Nanobody substitutions against a type III effector

The surface our binder covers is mostly helical: a hydrophobic patch of phenylalanine, alanine, leucine, methionine and valine, bordered by polar and charged side chains. It belongs to a type III effector from Pseudomonadota, and the binder is a nanobody of 122 residues.

Here is the target: MSSSVETLLFALNLMPEVVAFEQVQAVIEEHYDYTPTRFTNGSGDDMVVNEAGTNEGSCKIFAFAKLHKLTDEQTLACFGHFFRDHVLSNPEGDDHANIRTFMRHSLADVHFDGDALKPKAG

And here is the starting design: EVQVVESGGGLVQPGGSLRLSCAASGFTGSFSFFVVGWYRQAPGNQHERVAIITDYGRTYYPDSVKGRFTISRDNAKNTGYLQMNSLKSEDTAVYYCALALHEGGQIAAFYWGQGTQVTVSS

Here is the predicted structure of the unmutated complex.
């Protein structure tokens, strides 16, 4: 594998169950310039509004997912232990609102006010 | 150079069983640091994940094979296995083994073999 983005994308495709949130964040930091950006997740009464500079882990993951056209399952896998250990083990919880809302909707229901991620100049 | 060699494929009648093997060599360190995955591809289709066993022994299966396929590993023999029972014509495919090096909580590299053909036909 030649780049850490390619390795992450292979892991998301082949073994999403072992992808670490921290690896996703490190790959994003290494390859993209991040700009805090307002985004919404979900629709109707269920929608979560994220002001610029809030929920930055979710902001980066959803932006990365849109750039690479990840499936909903691959997008959830990027949350790592927050999805697998916190949300799935506590389905009636109210923490991790962006993960829980995303599970009821899809990546198509995530909308950004601008470009949160831009590839670094190479 | 890391090598991954699949074996155990062949022609089998519906309802039959096969055991696939995934032998690894040429790596440094221990086989216990690999996550083992089995994948299959029929002509004209995308790869389908059929089983994963983590370096900690946890297993994952899609619904299409759950209850019929069992992944296992023998770290002393540097080998992963896929036991396939109750085979159906839909299981006809080339089966590939992939090894993902799990290092420091991250997936660092992937290796895979040339595949082994499984044909389920009366």
């Amino acid at each position: 594998m030649s780049s850490s983005v390619e390795t992450l994308l292979f892991a998301l495709n082949l073994m999403p169950e072992v992808v670490a949130f921290e690896q996703v964040q490190a790959v994003i930091e290494e390859h993209y310039d991040y700009t805090p950006t307002r985004f919404t997740n979900g629709s109707g009464d269920d929608m979560v509004v994220n002001e610029a500079g809030t929920n930055e882990g979710s902001c980066k993951i959803f932006a990365f997912a849109k750039l690479h056209k990840l499936t909903d399952e691959q997008t959830l896998a990027c949350f790592g232990h927050f999805f697998r250990d916190h949300v799935l083990s506590n389905p009636e919880g109210d923490d991790h609102a962006n993960i829980r809302t995303f599970m009821r909707h899809s990546l198509a229901d995530v909308h950004f006010d601008g470009d949160a991620l831009k590839p670094k100049a190479g | 150079e890391v090598q991954v060699v699949e074996s155990g494929g062949g022609l089998v009648q519906p309802g039959g069983s096969l055991r696939l093997s995934c032998a690894a060599s040429g790596f440094t360190g221990s086989f216990s640091f690999f996550v083992v995955g089995w994948y299959r591809q029929a002509p004209g289709n995308q790869h389908e994940r059929v089983a994963i066993i983590t370096d900690y022994g946890r297993t994952y299966y899609p619904d299409s094979v759950k209850g019929r396929f069992t992944i296992s590993r023998d770290n002393a023999k540097n080998t992963g296995y896929l036991q396939m029972n109750s085979l159906k014509s839909e299981d006809t495919a080339v089966y590939y083994c992939a090894l993902a090096l799990h290092e420091g909580g991250q997936i660092a590299a992937f290796y895979w073999g040339q595949g082994t053909q499984v044909t389920v036909s009366s």

Numbering runs sequentially along each chain, with no antibody scheme. Every structure and effect we discuss comes from computational prediction, not measurement.

At the start, the binder's Val35, Ile52, Ala100 and Phe110 gather around target Met15, while its Tyr39, Phe110 and Trp112 meet target Leu14. Binder Arg49 and Tyr60 engage target Glu17, and Gln106 and Ile107 in CDR3 reach target Gln23. Each trial alters the best design so far, which we call the parent.

Trial 1. The modeled complex suggests that Y60L loosens binding relative to the parent. Tyr60, in the binder's CDR2, rests against target Glu17, but the leucine variant cannot be placed reliably on the target. Perhaps the ring offers a broad face that leucine cannot match. Tyrosine stays.

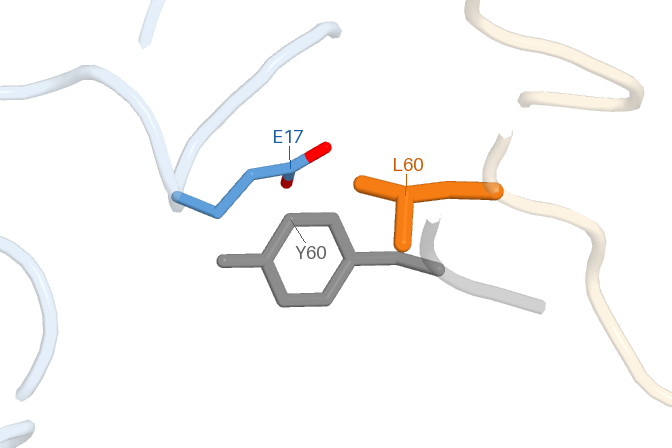
Y60L beside target Glu17, with the old side chain gray, the new one orange and the target blue. In every panel, a dashed line is a polar contact in that particular model; some don't hold up in repeat predictions, and the text doesn't count them.

Trial 2. If the binder takes Q106F, its complex is predicted to form more readily. Glutamine at this CDR3 position touches only target Gln23, whereas phenylalanine also reaches Glu22 and Ala26. The ring plausibly covers more of the helix, including the carbon portions of its polar side chains. This variant becomes the parent.

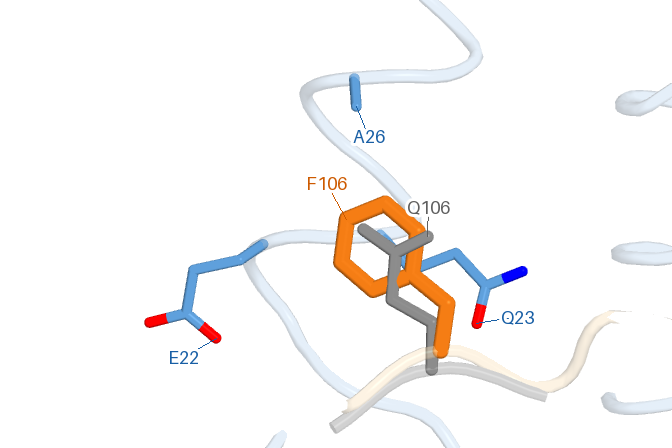
Q106F with target Glu22, Gln23 and Ala26.

Trial 3. The I107K variant is predicted to perform far worse than the parent. Binder Ile107 lies against target Ala11 and Val18, and its backbone hydrogen-bonds to Gln23. With lysine, no dependable binding arrangement emerges. Burying a charge among nonpolar groups is a likely cost, and we keep isoleucine.

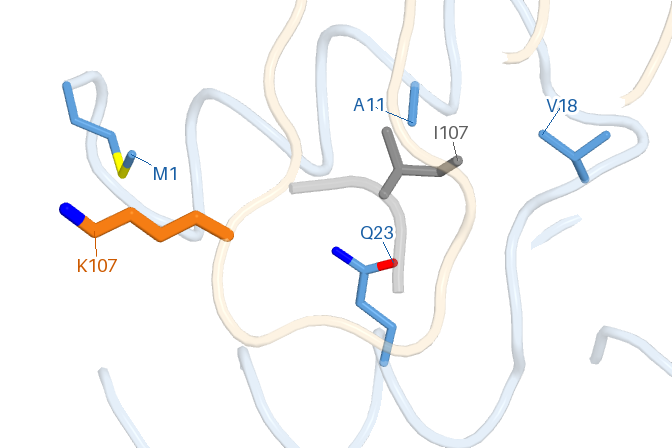
I107K laid onto the parent's pose, with target Met1, Ala11, Val18 and Gln23.

Trial 4. Now we look at V35K together with F106L, and the prediction is reduced binding. In CDR1, Val35 touches target Met15, while lysine meets Val18 instead. Leu106 keeps target Gln23 but gives up Glu22 and Ala26, and binder Ile107 loses target Ala11. Either the new charge or the missing ring could be responsible. Neither substitution is kept.

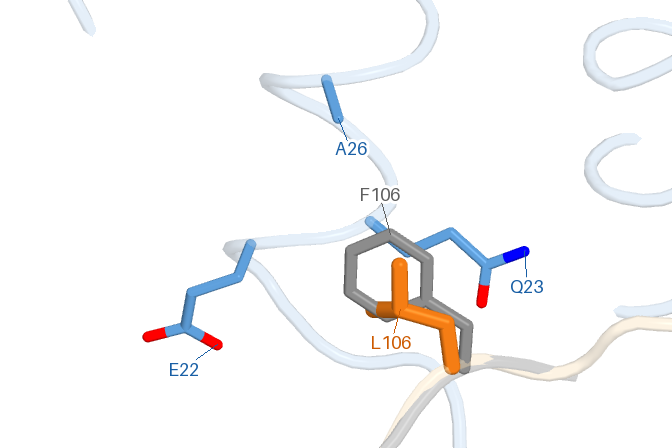
F106L with target Glu22, Gln23 and Ala26.

Trial 5. Modeling suggests that T54I leaves binding about where it is. Thr54, in CDR2, only grazes target Val18, and isoleucine settles against it. That pairing looks chemically sensible, yet an added contact need not bring an advantage. The parent is unchanged.

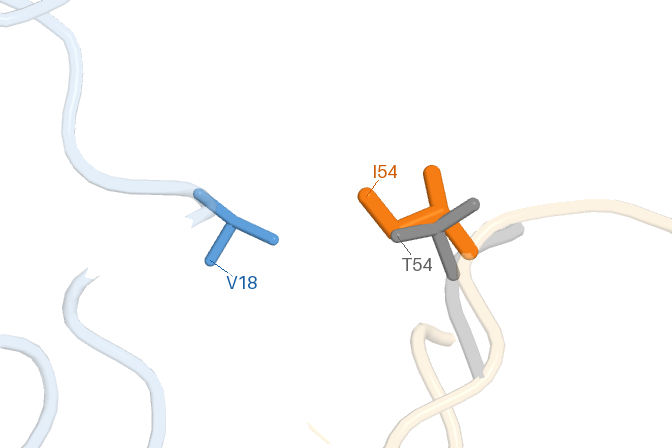
T54I with target Val18.

Trial 6. With both Y60H and I107F, the complex is expected to form far less readily. In the parent, Tyr60 meets target Glu17, and Ile107 meets target Ala11, Val18 and Gln23. The variant's placement is too uncertain to read new contacts from it. A smaller ring at 60, a bulkier residue at 107, or both may be at fault, and we drop the pair.

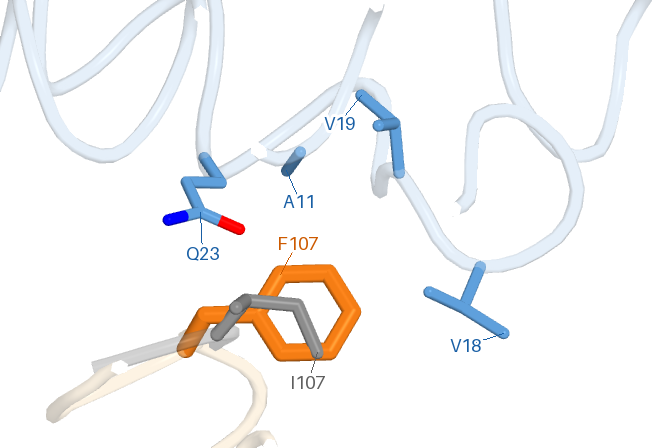
I107F with target Ala11, Val18, Val19 and Gln23.

Trial 7. The F106N variant performs worse than the parent in the prediction. Asparagine retains target Gln23 but loses the ring's contacts with Glu22 and Ala26. Glutamine and leucine show the same narrow footprint, which suggests that coverage of this helix matters. Phe106 remains.

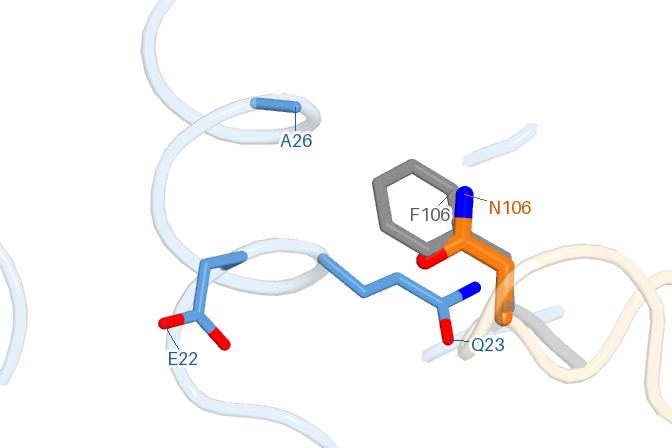
F106N with target Glu22, Gln23 and Ala26.

Trial 8. Next comes A100M, and the predicted verdict is greatly reduced binding. Ala100, in CDR3, sits directly against target Met15, and the methionine variant finds no convincing position on the target. There is probably too little room for a long side chain, however hydrophobic. We retain alanine.

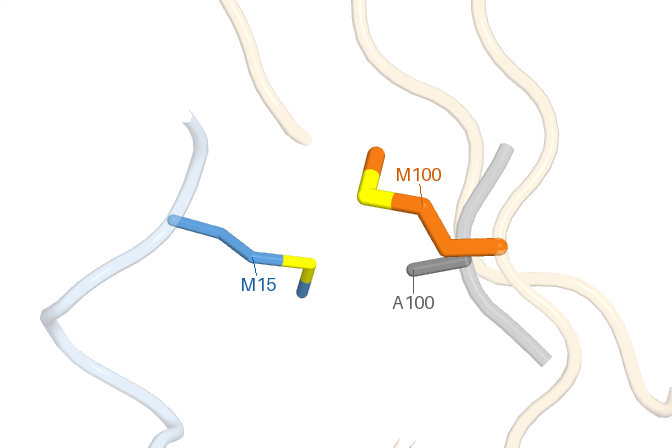
A100M with target Met15.

Trial 9. The modeled complex indicates that V35A tightens binding. Valine presses on target Met15, while alanine only brushes Met15 and Val18. Elsewhere, binder Ile52 gains target Glu17 and binder Tyr60 gains target Arg84, while the binder's Ile107 and Phe110 lose target Ala11 and Met15, respectively. The smaller side chain may let the nanobody settle differently, favoring CDR2. We carry Ala35 forward.

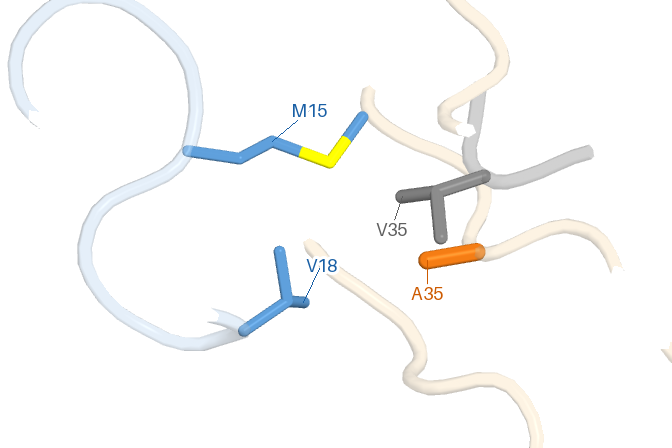
V35A with target Met15 and Val18.

Trial 10. If the binder undergoes H102M, the complex is predicted to form about as readily as before. His102, in CDR3, skims target Val18, and methionine makes fuller contact. Binder Ile107 also picks up target Val19, and binder Phe110 regains target Met15. These additions bring no clear benefit, so the parent stands.

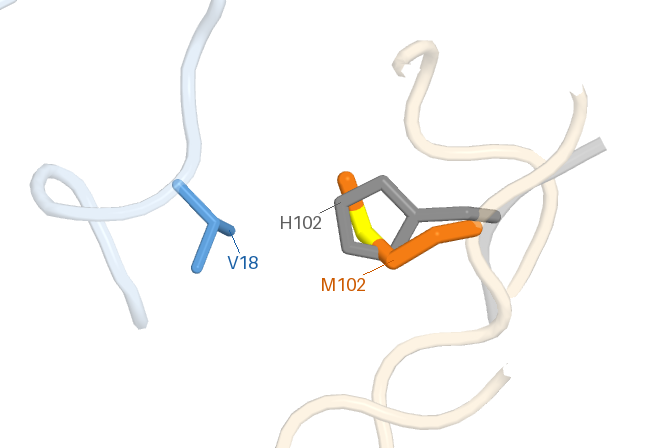
H102M with target Val18.

Trial 11. The variant combining I107Y and A108Y is predicted to fare far worse than the parent. Beforehand, binder Ile107 contacts target Val18 and Gln23, and its neighbor Ala108 hardly reaches target Thr7. Afterward, we have no trustworthy view of the complex. Two large rings may crowd this stretch of CDR3, though we cannot separate their effects. Both are set aside.

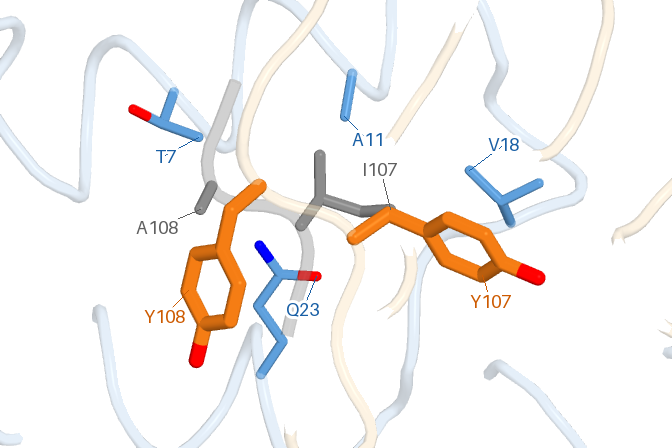
I107Y and A108Y with target Thr7, Ala11, Val18 and Gln23.

Trial 12. Modeling suggests that I107V makes little difference to binding. Valine preserves both the contact with target Val18 and the backbone hydrogen bond to Gln23, and binder His102 now leans on Val18 too. Isoleucine's extra carbon seems dispensable, but without a gain the parent keeps it.

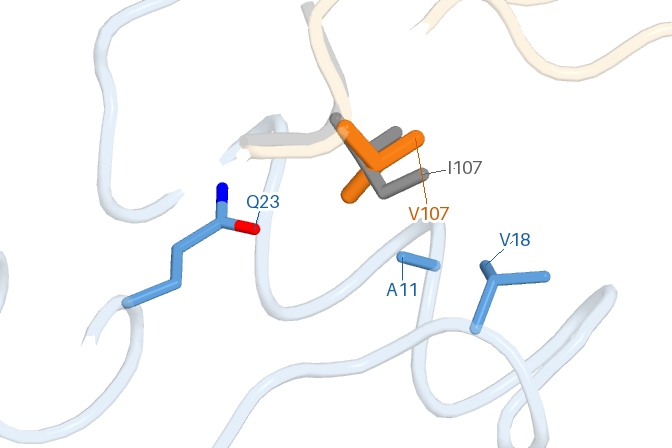
I107V with target Ala11, Val18 and Gln23.

Trial 13. With F110I, we expect the complex to form less readily. Both side chains at this CDR3 position touch target Phe10, Ala11 and Leu14, and binder Ile107 even gains target Ala11 and Val19. The contacts therefore do not explain the loss, although a flat ring may fit this patch more closely. Phenylalanine stays.

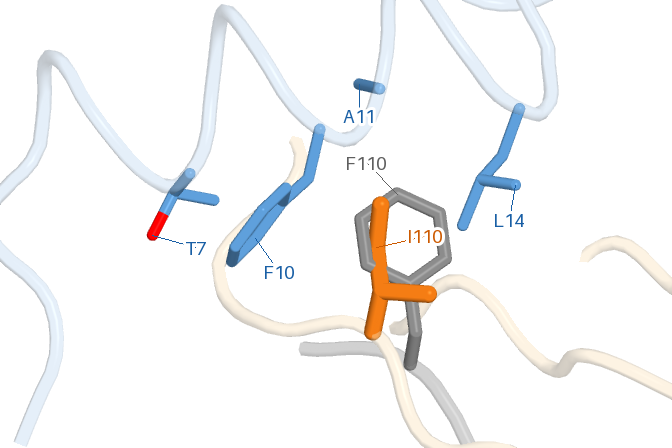
F110I with target Thr7, Phe10, Ala11 and Leu14.

Trial 14. The Y60K variant is computed to perform far worse than the parent. Binder Tyr60 by now lies against both target Glu17 and Arg84, and lysine keeps only Glu17. Binder Ile52 loses Glu17, though binder Phe110 recovers target Met15. Lysine beside glutamate sounds attractive, but no salt bridge appears, and its charge may sit poorly near Arg84. We keep the ring.

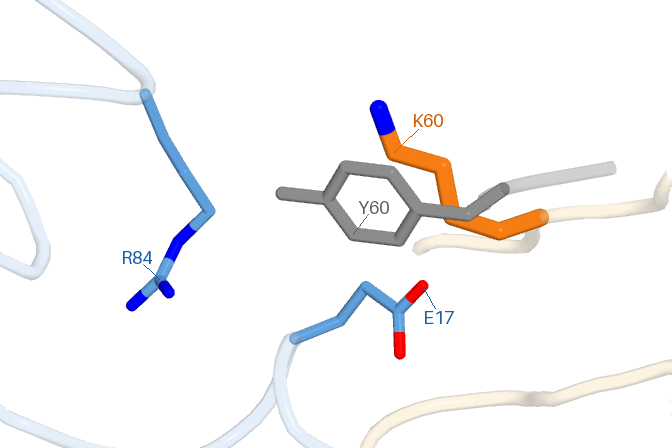
Y60K with target Glu17 and Arg84.

Trial 15. We turn to I107L, where the prediction is weaker binding. Leucine holds on to target Val18 and the backbone hydrogen bond to Gln23, and adds Val19, so contacts alone do not account for this. Isoleucine and valine both branch right next to the backbone, a shape that may suit the loop better. Leucine is not adopted.

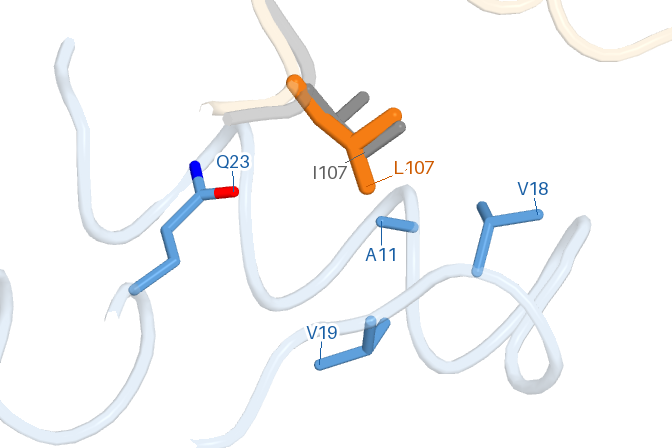
I107L with target Ala11, Val18, Val19 and Gln23.

Trial 16. The modeled complex suggests that H102M and I107V together tighten binding. Met102 rests on target Val18, which histidine only grazes. Val107 keeps target Val18 and the hydrogen bond to Gln23 while adding Ala11, and binder Phe110 regains target Met15. Each substitution alone is roughly neutral in this same parent, so the gain belongs to the pair. Perhaps the shorter valine lets both side chains fit around Val18. We keep both.

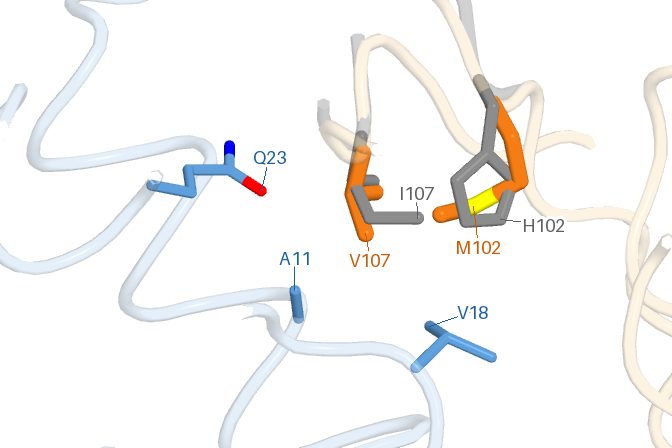
H102M and I107V with target Ala11, Val18 and Gln23.

That brings us to the best design overall, which carries V35A, H102M, Q106F and I107V. It is predicted to bind far better than the start, and its interface is modeled with confidence.

Here is its sequence: EVQVVESGGGLVQPGGSLRLSCAASGFTGSFSFFAVGWYRQAPGNQHERVAIITDYGRTYYPDSVKGRFTISRDNAKNTGYLQMNSLKSEDTAVYYCALALMEGGFVAAFYWGQGTQVTVSS

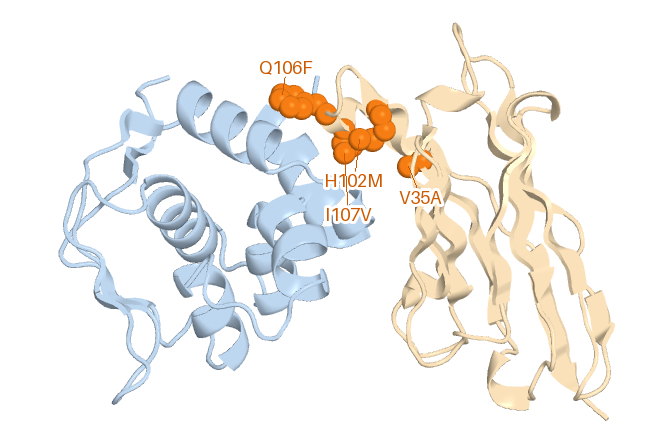
The whole final complex, with the target pale blue, the binder pale orange and side chains that differ from the start as orange spheres.

So what does this target want from a binder? The predictions favor closely fitted nonpolar cover for its hydrophobic patch. On the binder, that means phenylalanine at 110, small alanines at 35 and 100 near target Met15, and methionine at 102 paired with valine at 107 around target Val18. At the edges they favor aromatic rings, with Phe106 across target Glu22, Gln23 and Ala26, and Tyr60 against target Glu17 and Arg84.

Other binder positions contribute in the model but go untested. Tyr39 and Trp112 cover target Leu14, with Tyr39 hydrogen-bonding to its backbone, and Ile52 touches target Met15 and Glu17. Arg49 forms salt bridges with target Glu17 and Glu73, as Arg58 does with target Asp85.

The predictions argue against lysine or leucine at binder positions 60 and 107, a long side chain at 100, and giving up the rings at 106 and 110. Aromatic residues at 107 and lysine at 35 are also suspect, though they appear only alongside other substitutions. On this surface, the predictions favor side chains of suitable size and shape over simply adding contacts.